Target, an SCP2 domain-containing protein from Thermotogota: MTAEKIARIIKEHFDEISVGDFSGTFQIIVHGETSEAFSFIFSEGKMEFAKGKIDNPDCTIETDEATFQALLEGTKRPMAAFMTGKLKVTGNLDLALKFGQMLG

Starting nanobody: QVQLQESGGGLVQAGGSLRLSCTYSGQTSSIFPAGWFRQAPGKERETVATIVFEYNYIQYADAVKGRFTISRDNAKDTVYLEMNSLKPEDTAVYYCASVTPDYDGRFKINWGQGTQVTVSS

Folding the sequences together gives this model.
Amino acid sequence: MTAEKIARIIKEHFDEISVGDFSGTFQIIVHGETSEAFSFIFSEGKMEFAKGKIDNPDCTIETDEATFQALLEGTKRPMAAFMTGKLKVTGNLDLALKFGQMLG
Amino acid sequence: QVQLQESGGGLVQAGGSLRLSCTYSGQTSSIFPAGWFRQAPGKERETVATIVFEYNYIQYADAVKGRFTISRDNAKDTVYLEMNSLKPEDTAVYYCASVTPDYDGRFKINWGQGTQVTVSS
């Protein structure tokens, strides 16, 4: 899975988000043959997505490549993946829930 | 430390209704997810409904939308699944689950023992 494909999907999902004052930083880690790290930063009515790690994210979400692909394809919902142990969440659960609601 | 106990399962004819209850004991919070899951013989456990009570974030599996309703009674620490227009394909063991804090900023999923729902045609 490429950063370009992920960025395209994220842009498509976030056109519907009207929570302009939402702010928070998210580290997403996808485990496969190698681990890939991505960051998602909401600030000042803007959303920034990038490859790489960030310092002290509000929330870290870890998953495997199969689960991440299923979430992007819409065959698995974020809350279902979380409650079945396929998403490991560390940090601010409240922000993670709001982030998951935006994606699903 | 959270214990979950399901009740309300049983045998019902197609088109009928059942109400499942899940009673929590121990420390819980309205911001933590809770939900109902089911497992039919020979199949993997699947999501039925999930809820975060504080924000009224409710999701249903497509197969149950419009027929099932998840709700909570805060006074009794109980989560309900109201099942209407039941079909034979709803036959399964139904499990409730909740999320609680673990260690180091992590969270864990707590499961009940399950209650059997059988829908005859």
């Amino acid at each position: 899975m490429t950063a370009e494909k992920i960025a395209r999907i994220i842009k498509e999902h976030f056109d519907e988000i009207s929570v302009g004052d939402f702010s928070g930083t998210f580290q997403i880690i996808v485990h496969g043959e190698t681990s890939e790290a991505f960051s998602f930063i909401f600030s000042e009515g803007k959303m920034e997505f990038a490859k790489g790690k960030i310092d002290n994210p509000d929330c870290t979400i870890e998953t495997d490549e199969a689960t991440f692909q299923a979430l992007l394809e819409g065959t698995k919902r974020p809350m279902a993946a979380f409650m079945t142990g396929k998403l490991k969440v560390t940090g601010n659960l409240d922000l993670a829930l709001k982030f998951g609601q935006m994606l699903g | 430390q959270v214990q979950l106990q399901e009740s309300g399962g049983g045998l019902v004819q197609a088109g009928g209704s059942l109400r499942l209850s899940c009673t929590y004991s121990g420390q819980t919070s309205s911001i933590f997810p809770a939900g109902w899951f089911r497992q039919a013989p020979g199949k993997e456990r699947e999501t039925v409904a999930t809820i975060v009570f504080e924000y009224n974030y409710i999701q249903y599996a497509d197969a149950v939308k419009g027929r099932f309703t998840i709700s909570r009674d805060n006074a009794k620490d109980t989560v309900y699944l109201e099942m209407n227009s039941l079909k034979p394909e709803d036959t399964a063991v139904y499990y409730c689950a909740s999320v609680t804090p673990d260690y180091d900023g992590r969270f864990k999923i707590n499961w009940g023992q399950g209650t059997q729902v059988t829908v005859s045609s």

The site is largely helical. Target Met79, Phe82, Met83, Leu93 and Leu97 form a hydrophobic patch, bordered by Arg77, Asp94, Lys98, Gln101 and a strand running through Val89 and Thr90 into the Gly91 loop. The nanobody, numbered sequentially, meets it with all three CDRs and part of its framework. Every structure and binding outcome here is a prediction, with no measured affinity behind it.

## Position 33

Pro33→Leu in CDR1 is predicted to impair binding severely. The proline nestles against target Met79, Phe82 and Leu97, whereas the leucine variant cannot be placed reliably. Both residues are hydrophobic, so the proline's compact shape or backbone restraint probably matters.

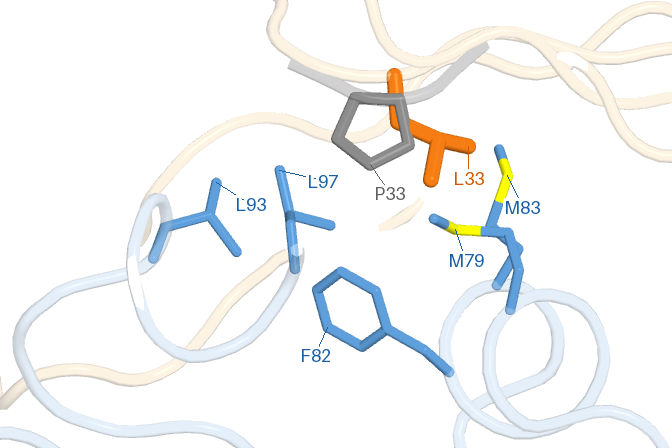
Pro33→Leu laid onto the earlier pose near target Met79, Phe82 and Leu97, with the old side chain gray, the new orange and target residues blue. Only one of the repeated predictions is pictured each time, with dashes for its possible hydrogen bonds; only those that persist from model to model count as bonds in the text.

## Positions 57 and 105

Tyr57→Phe/Gly105→Leu is predicted to improve binding and becomes the working design. In CDR2, Phe57 keeps the tyrosine's contact with target Gln101 and adds Lys98. In CDR3, Leu105 retains the backbone hydrogen bond to target Gly91 and also rests against that residue. Either addition could be responsible.

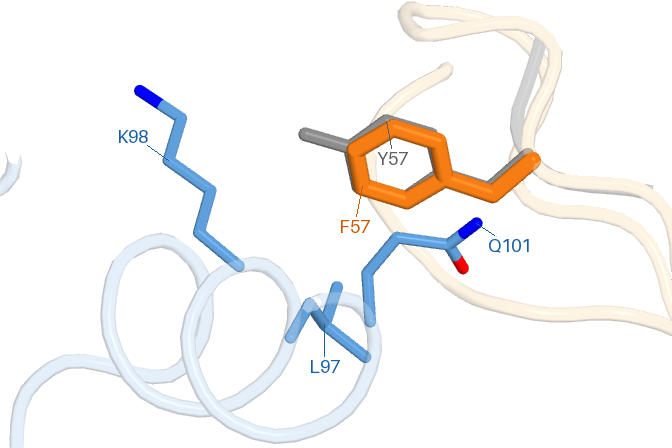
Tyr57→Phe beside target Leu97, Lys98 and Gln101.

## Position 55

With Tyr55→Pro in CDR2, predicted binding is greatly reduced. The tyrosine lies against target Asp94 and Lys98 and hydrogen-bonds to both. Proline has neither its reach nor its hydroxyl, which may be why no convincing complex emerges.

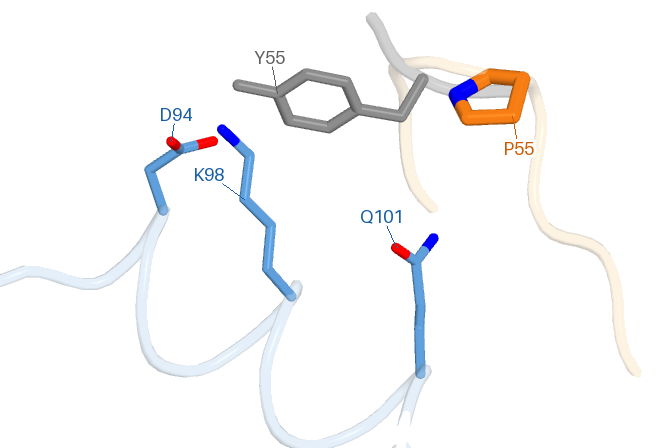
Tyr55→Pro near target Asp94, Lys98 and Gln101.

## Position 57

Phe57→Leu is predicted to diminish binding sharply, leaving the binder's placement uncertain. The flat ring covers target Lys98 and Gln101, and a smaller, branched side chain is probably a poor match for those long residues.

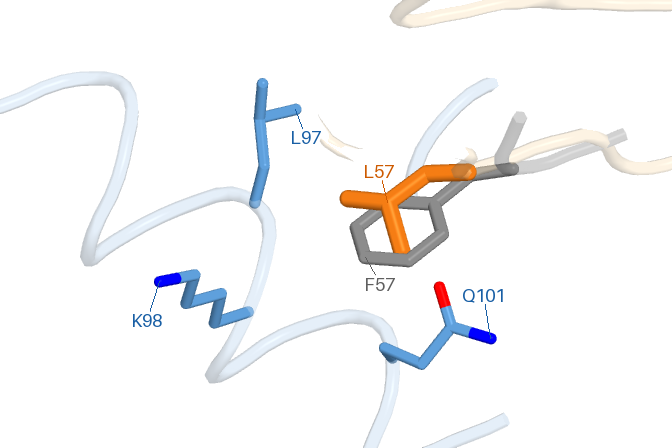
Phe57→Leu beside target Leu97, Lys98 and Gln101.

## Position 31

Ile31→Asp in CDR1 is predicted to impair binding heavily. The isoleucine touches target Asp94, so the substitution would bring two carboxylates together. Repulsion is a plausible cause, though there is no dependable model of the variant to show it.

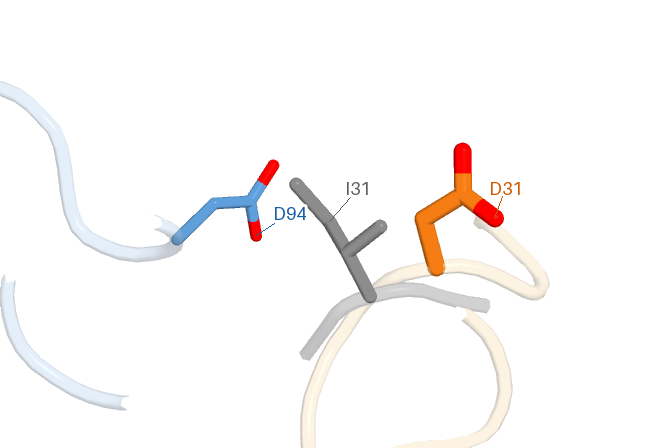
Ile31→Asp next to target Asp94.

## Positions 32 and 106

Predicted binding is much reduced by Phe32→Tyr/Arg106→Gly, and the complex is poorly defined. Binder Phe32 meets target Leu93, where a hydroxyl may be awkward to bury. Arg106 leans on target Thr90 and sits near the like charge of Lys88; glycine would remove both the repulsion and the packing. The two effects cannot be separated.

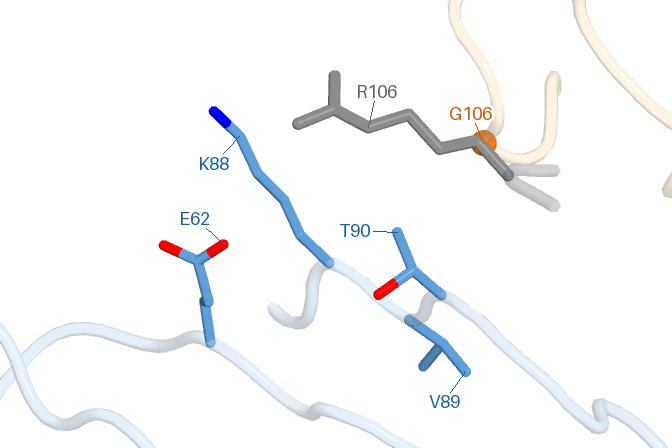
Arg106→Gly near target Lys88, Val89 and Thr90.

## Position 57 again

Phe57→Trp is predicted to boost binding, and the working design takes it on. The indole keeps the contacts with target Lys98 and Gln101 and extends to Leu97. The broader ring probably helps by linking this polar rim to the hydrophobic patch.

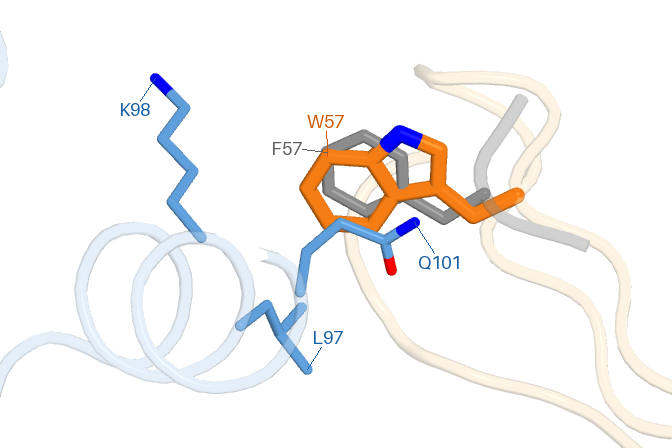
Phe57→Trp beside target Leu97, Lys98 and Gln101.

## Positions 57 and 104

Trp57→Tyr/Asp104→Thr is predicted to impair binding greatly, with no trustworthy arrangement of the two chains. Binder Trp57 spans target Leu97, Lys98 and Gln101, while Asp104 only grazes target Thr90. The smaller ring may cost coverage, but the starting design binds in the model with tyrosine here, so the CDR3 substitution may contribute too.

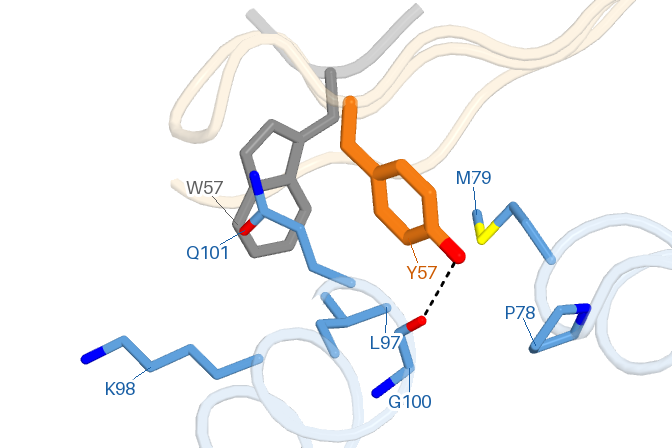
Trp57→Tyr near target Leu97, Lys98 and Gln101.

## Position 105

Leu105→Pro is predicted to diminish binding substantially. The backbone hydrogen bond to target Gly91 survives, while in CDR1 Phe32 leaves target Leu93 and Ile31 meets target Asp94. These shifts hardly explain so large a loss; proline may strain the CDR3 backbone.

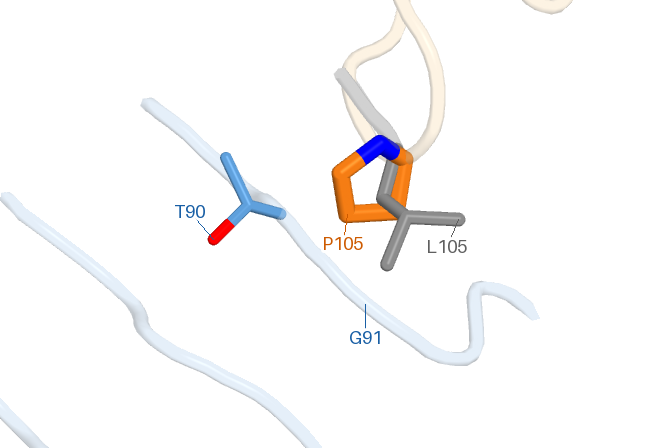
Leu105→Pro beside target Thr90 and Gly91.

## Position 55 again

For Tyr55→Asp, predicted binding is far weaker and the binding mode is unresolved. Aspartate might pair with target Lys98, but it would also face Asp94, and it lacks the ring that lies against both. As with proline, losing that ring is a likely cost.

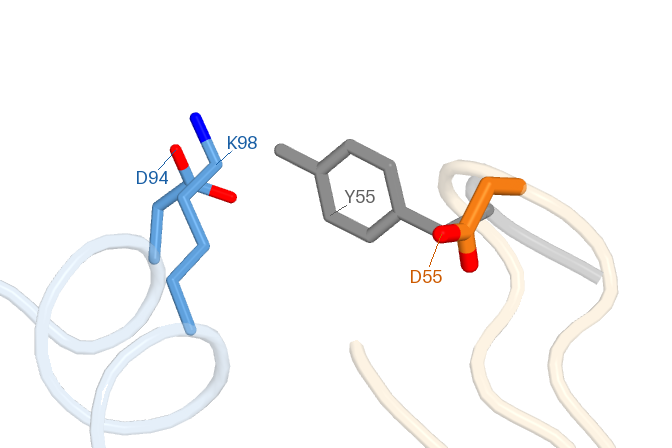
Tyr55→Asp laid onto the earlier pose near target Asp94 and Lys98.

## Positions 33 and 50

Pro33→Trp/Thr50→Leu is predicted to impair binding drastically, and no credible docking remains. In the working design, Pro33 fits among target Met79, Phe82, Met83 and Leu97, with Thr50 of CDR2 also against Met79. Enlarging both probably crowds the patch. That fits the earlier leucine at 33, though neither substitution is isolated here.

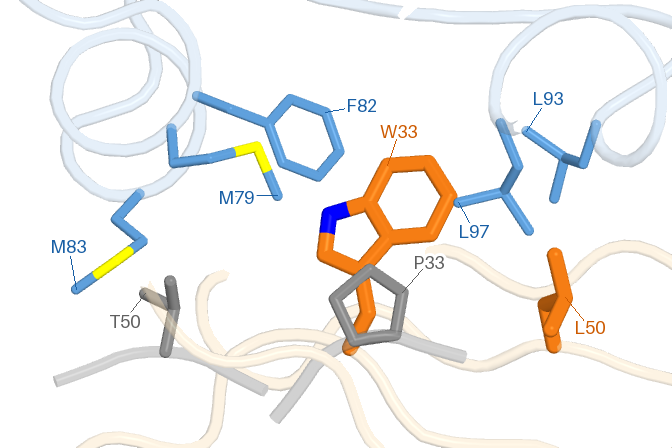
Pro33→Trp/Thr50→Leu near target Met79, Phe82, Met83 and Leu97.

## Position 109

Predicted binding is improved by Ile109→Thr in CDR3, which joins the working design. Threonine keeps the isoleucine's contact with target Met83 and adds a hydrogen bond to its backbone, while binder Phe107 gains contact with target Phe82. A small, branched polar residue seems to suit this spot because it can both pack and bond.

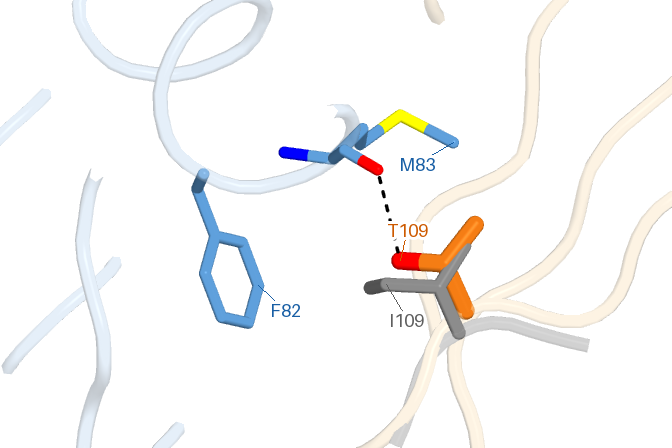
Ile109→Thr beside target Phe82 and Met83.

## Positions 55 and 57

Tyr55→Phe/Trp57→Phe is predicted to diminish binding. Phe55 still touches target Asp94 and Lys98 but cannot hydrogen-bond to Asp94. Phe57 keeps target Lys98 and Gln101 but falls short of Leu97, and binder Tyr60 loses its backbone hydrogen bond to target Arg77. Any of these losses could contribute.

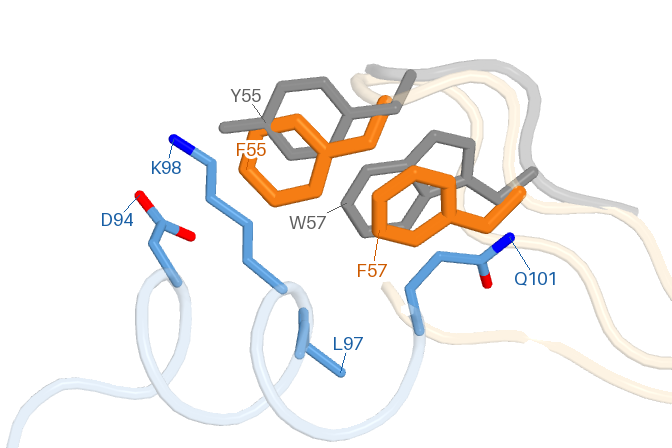
Tyr55→Phe/Trp57→Phe near target Asp94, Leu97, Lys98 and Gln101.

## Position 107

With Phe107→Tyr in CDR3, predicted binding is essentially unchanged, so the working design keeps phenylalanine. The tyrosine stays against target Val89 and Leu93 and forms hydrogen bonds to the backbone of Gly91 and Leu93. Its contact with target Phe82 disappears, as does the bond from binder Tyr60 to target Arg77, so gains and losses may cancel.

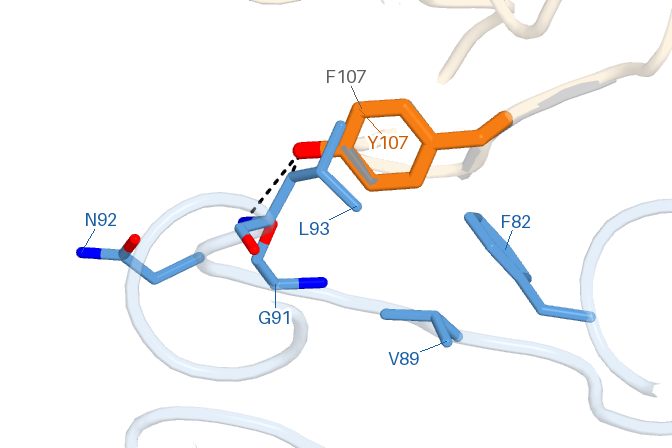
Phe107→Tyr among target Phe82, Val89, Gly91 and Leu93.

## Positions 106 and 107

Arg106→Leu/Phe107→Ile is predicted to impair binding markedly. Leu106 touches target Lys88 in place of Thr90, and binder Leu105 no longer rests against Gly91. Yet Ile107 keeps target Phe82, Val89 and Leu93 and adds a backbone hydrogen bond to Val89. Binder Tyr55 also gains a hydrogen bond to target Lys98, and binder Pro101 reaches target Leu93. The contacts leave the drop unexplained.

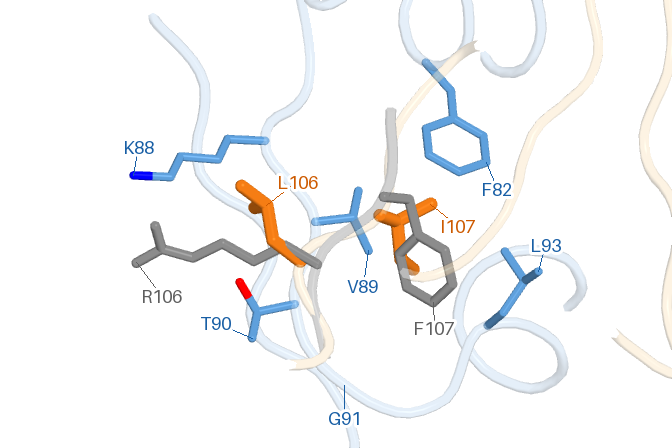
Arg106→Leu/Phe107→Ile near target Phe82, Lys88, Val89, Thr90 and Leu93.

## Position 105 again

Leu105→Gly leaves predicted binding about the same, and leucine stays. Glycine gives up the packing against target Gly91 but preserves the backbone hydrogen bond. The side chain therefore seems to add little, which suggests that Tyr57→Phe supplied the earlier joint gain, although the background has since changed.

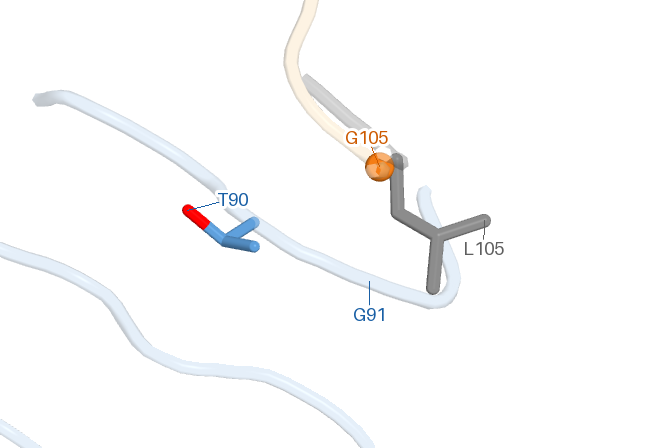
Leu105→Gly beside target Thr90 and Gly91.

## Positions 57 and 99

Trp57→Phe/Val99→Ala is predicted to diminish binding steeply. Phe57 now touches only target Gln101, giving up Leu97 and Lys98. In CDR3, Ala99 keeps target Phe82 but loses Met83, and binder Tyr60 again loses its bond to target Arg77. Shrinking both side chains probably loosens the fit, though their shares are unknown.

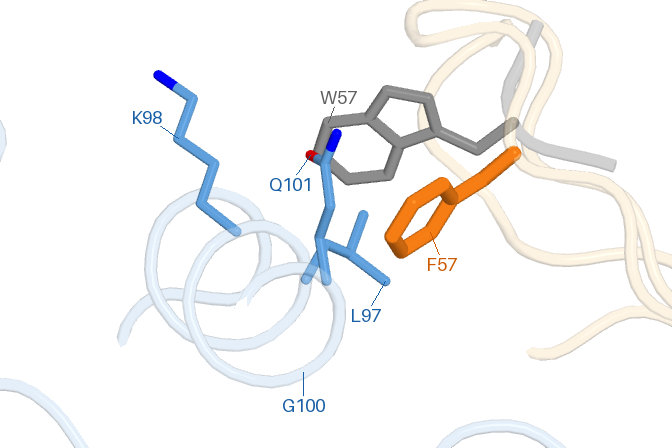
Trp57→Phe near target Leu97, Lys98 and Gln101.

## What the target wants

The best design carries Tyr57→Trp/Gly105→Leu/Ile109→Thr. It is predicted to bind far better than the starting nanobody, with moderate confidence in the modelled interface.

Final nanobody: QVQLQESGGGLVQAGGSLRLSCTYSGQTSSIFPAGWFRQAPGKERETVATIVFEYNWIQYADAVKGRFTISRDNAKDTVYLEMNSLKPEDTAVYYCASVTPDYDLRFKTNWGQGTQVTVSS

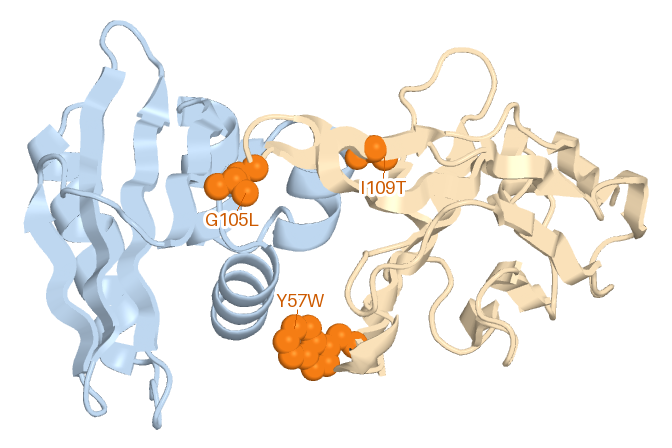
The final complex, with the target pale blue, the binder pale orange and side chains that differ from the start as orange spheres.

The predictions favor compact binder residues over the hydrophobic patch, with Pro33, Thr50 and Val99 covering target Met79, Phe82, Met83 and Leu97 between them. Along the neighboring helix they favor aromatics: Tyr55 to pack and hydrogen-bond at target Asp94, and Trp57 to span Leu97, Lys98 and Gln101. In CDR3 they favor phenylalanine or tyrosine at 107 against target Val89 and Leu93, threonine at 109 to bond with the Met83 backbone, and a backbone at 105 that pairs with Gly91, whether leucine or glycine. Framework contacts, including Phe37 on target Met83 and Thr84 and the Asp62 salt bridge to target Arg77, complete the interface but are untested.

The predictions argue against extra bulk at binder position 33, acidic residues at 31 or 55 beside target Asp94, proline at 55 or 105, and a smaller side chain at 57.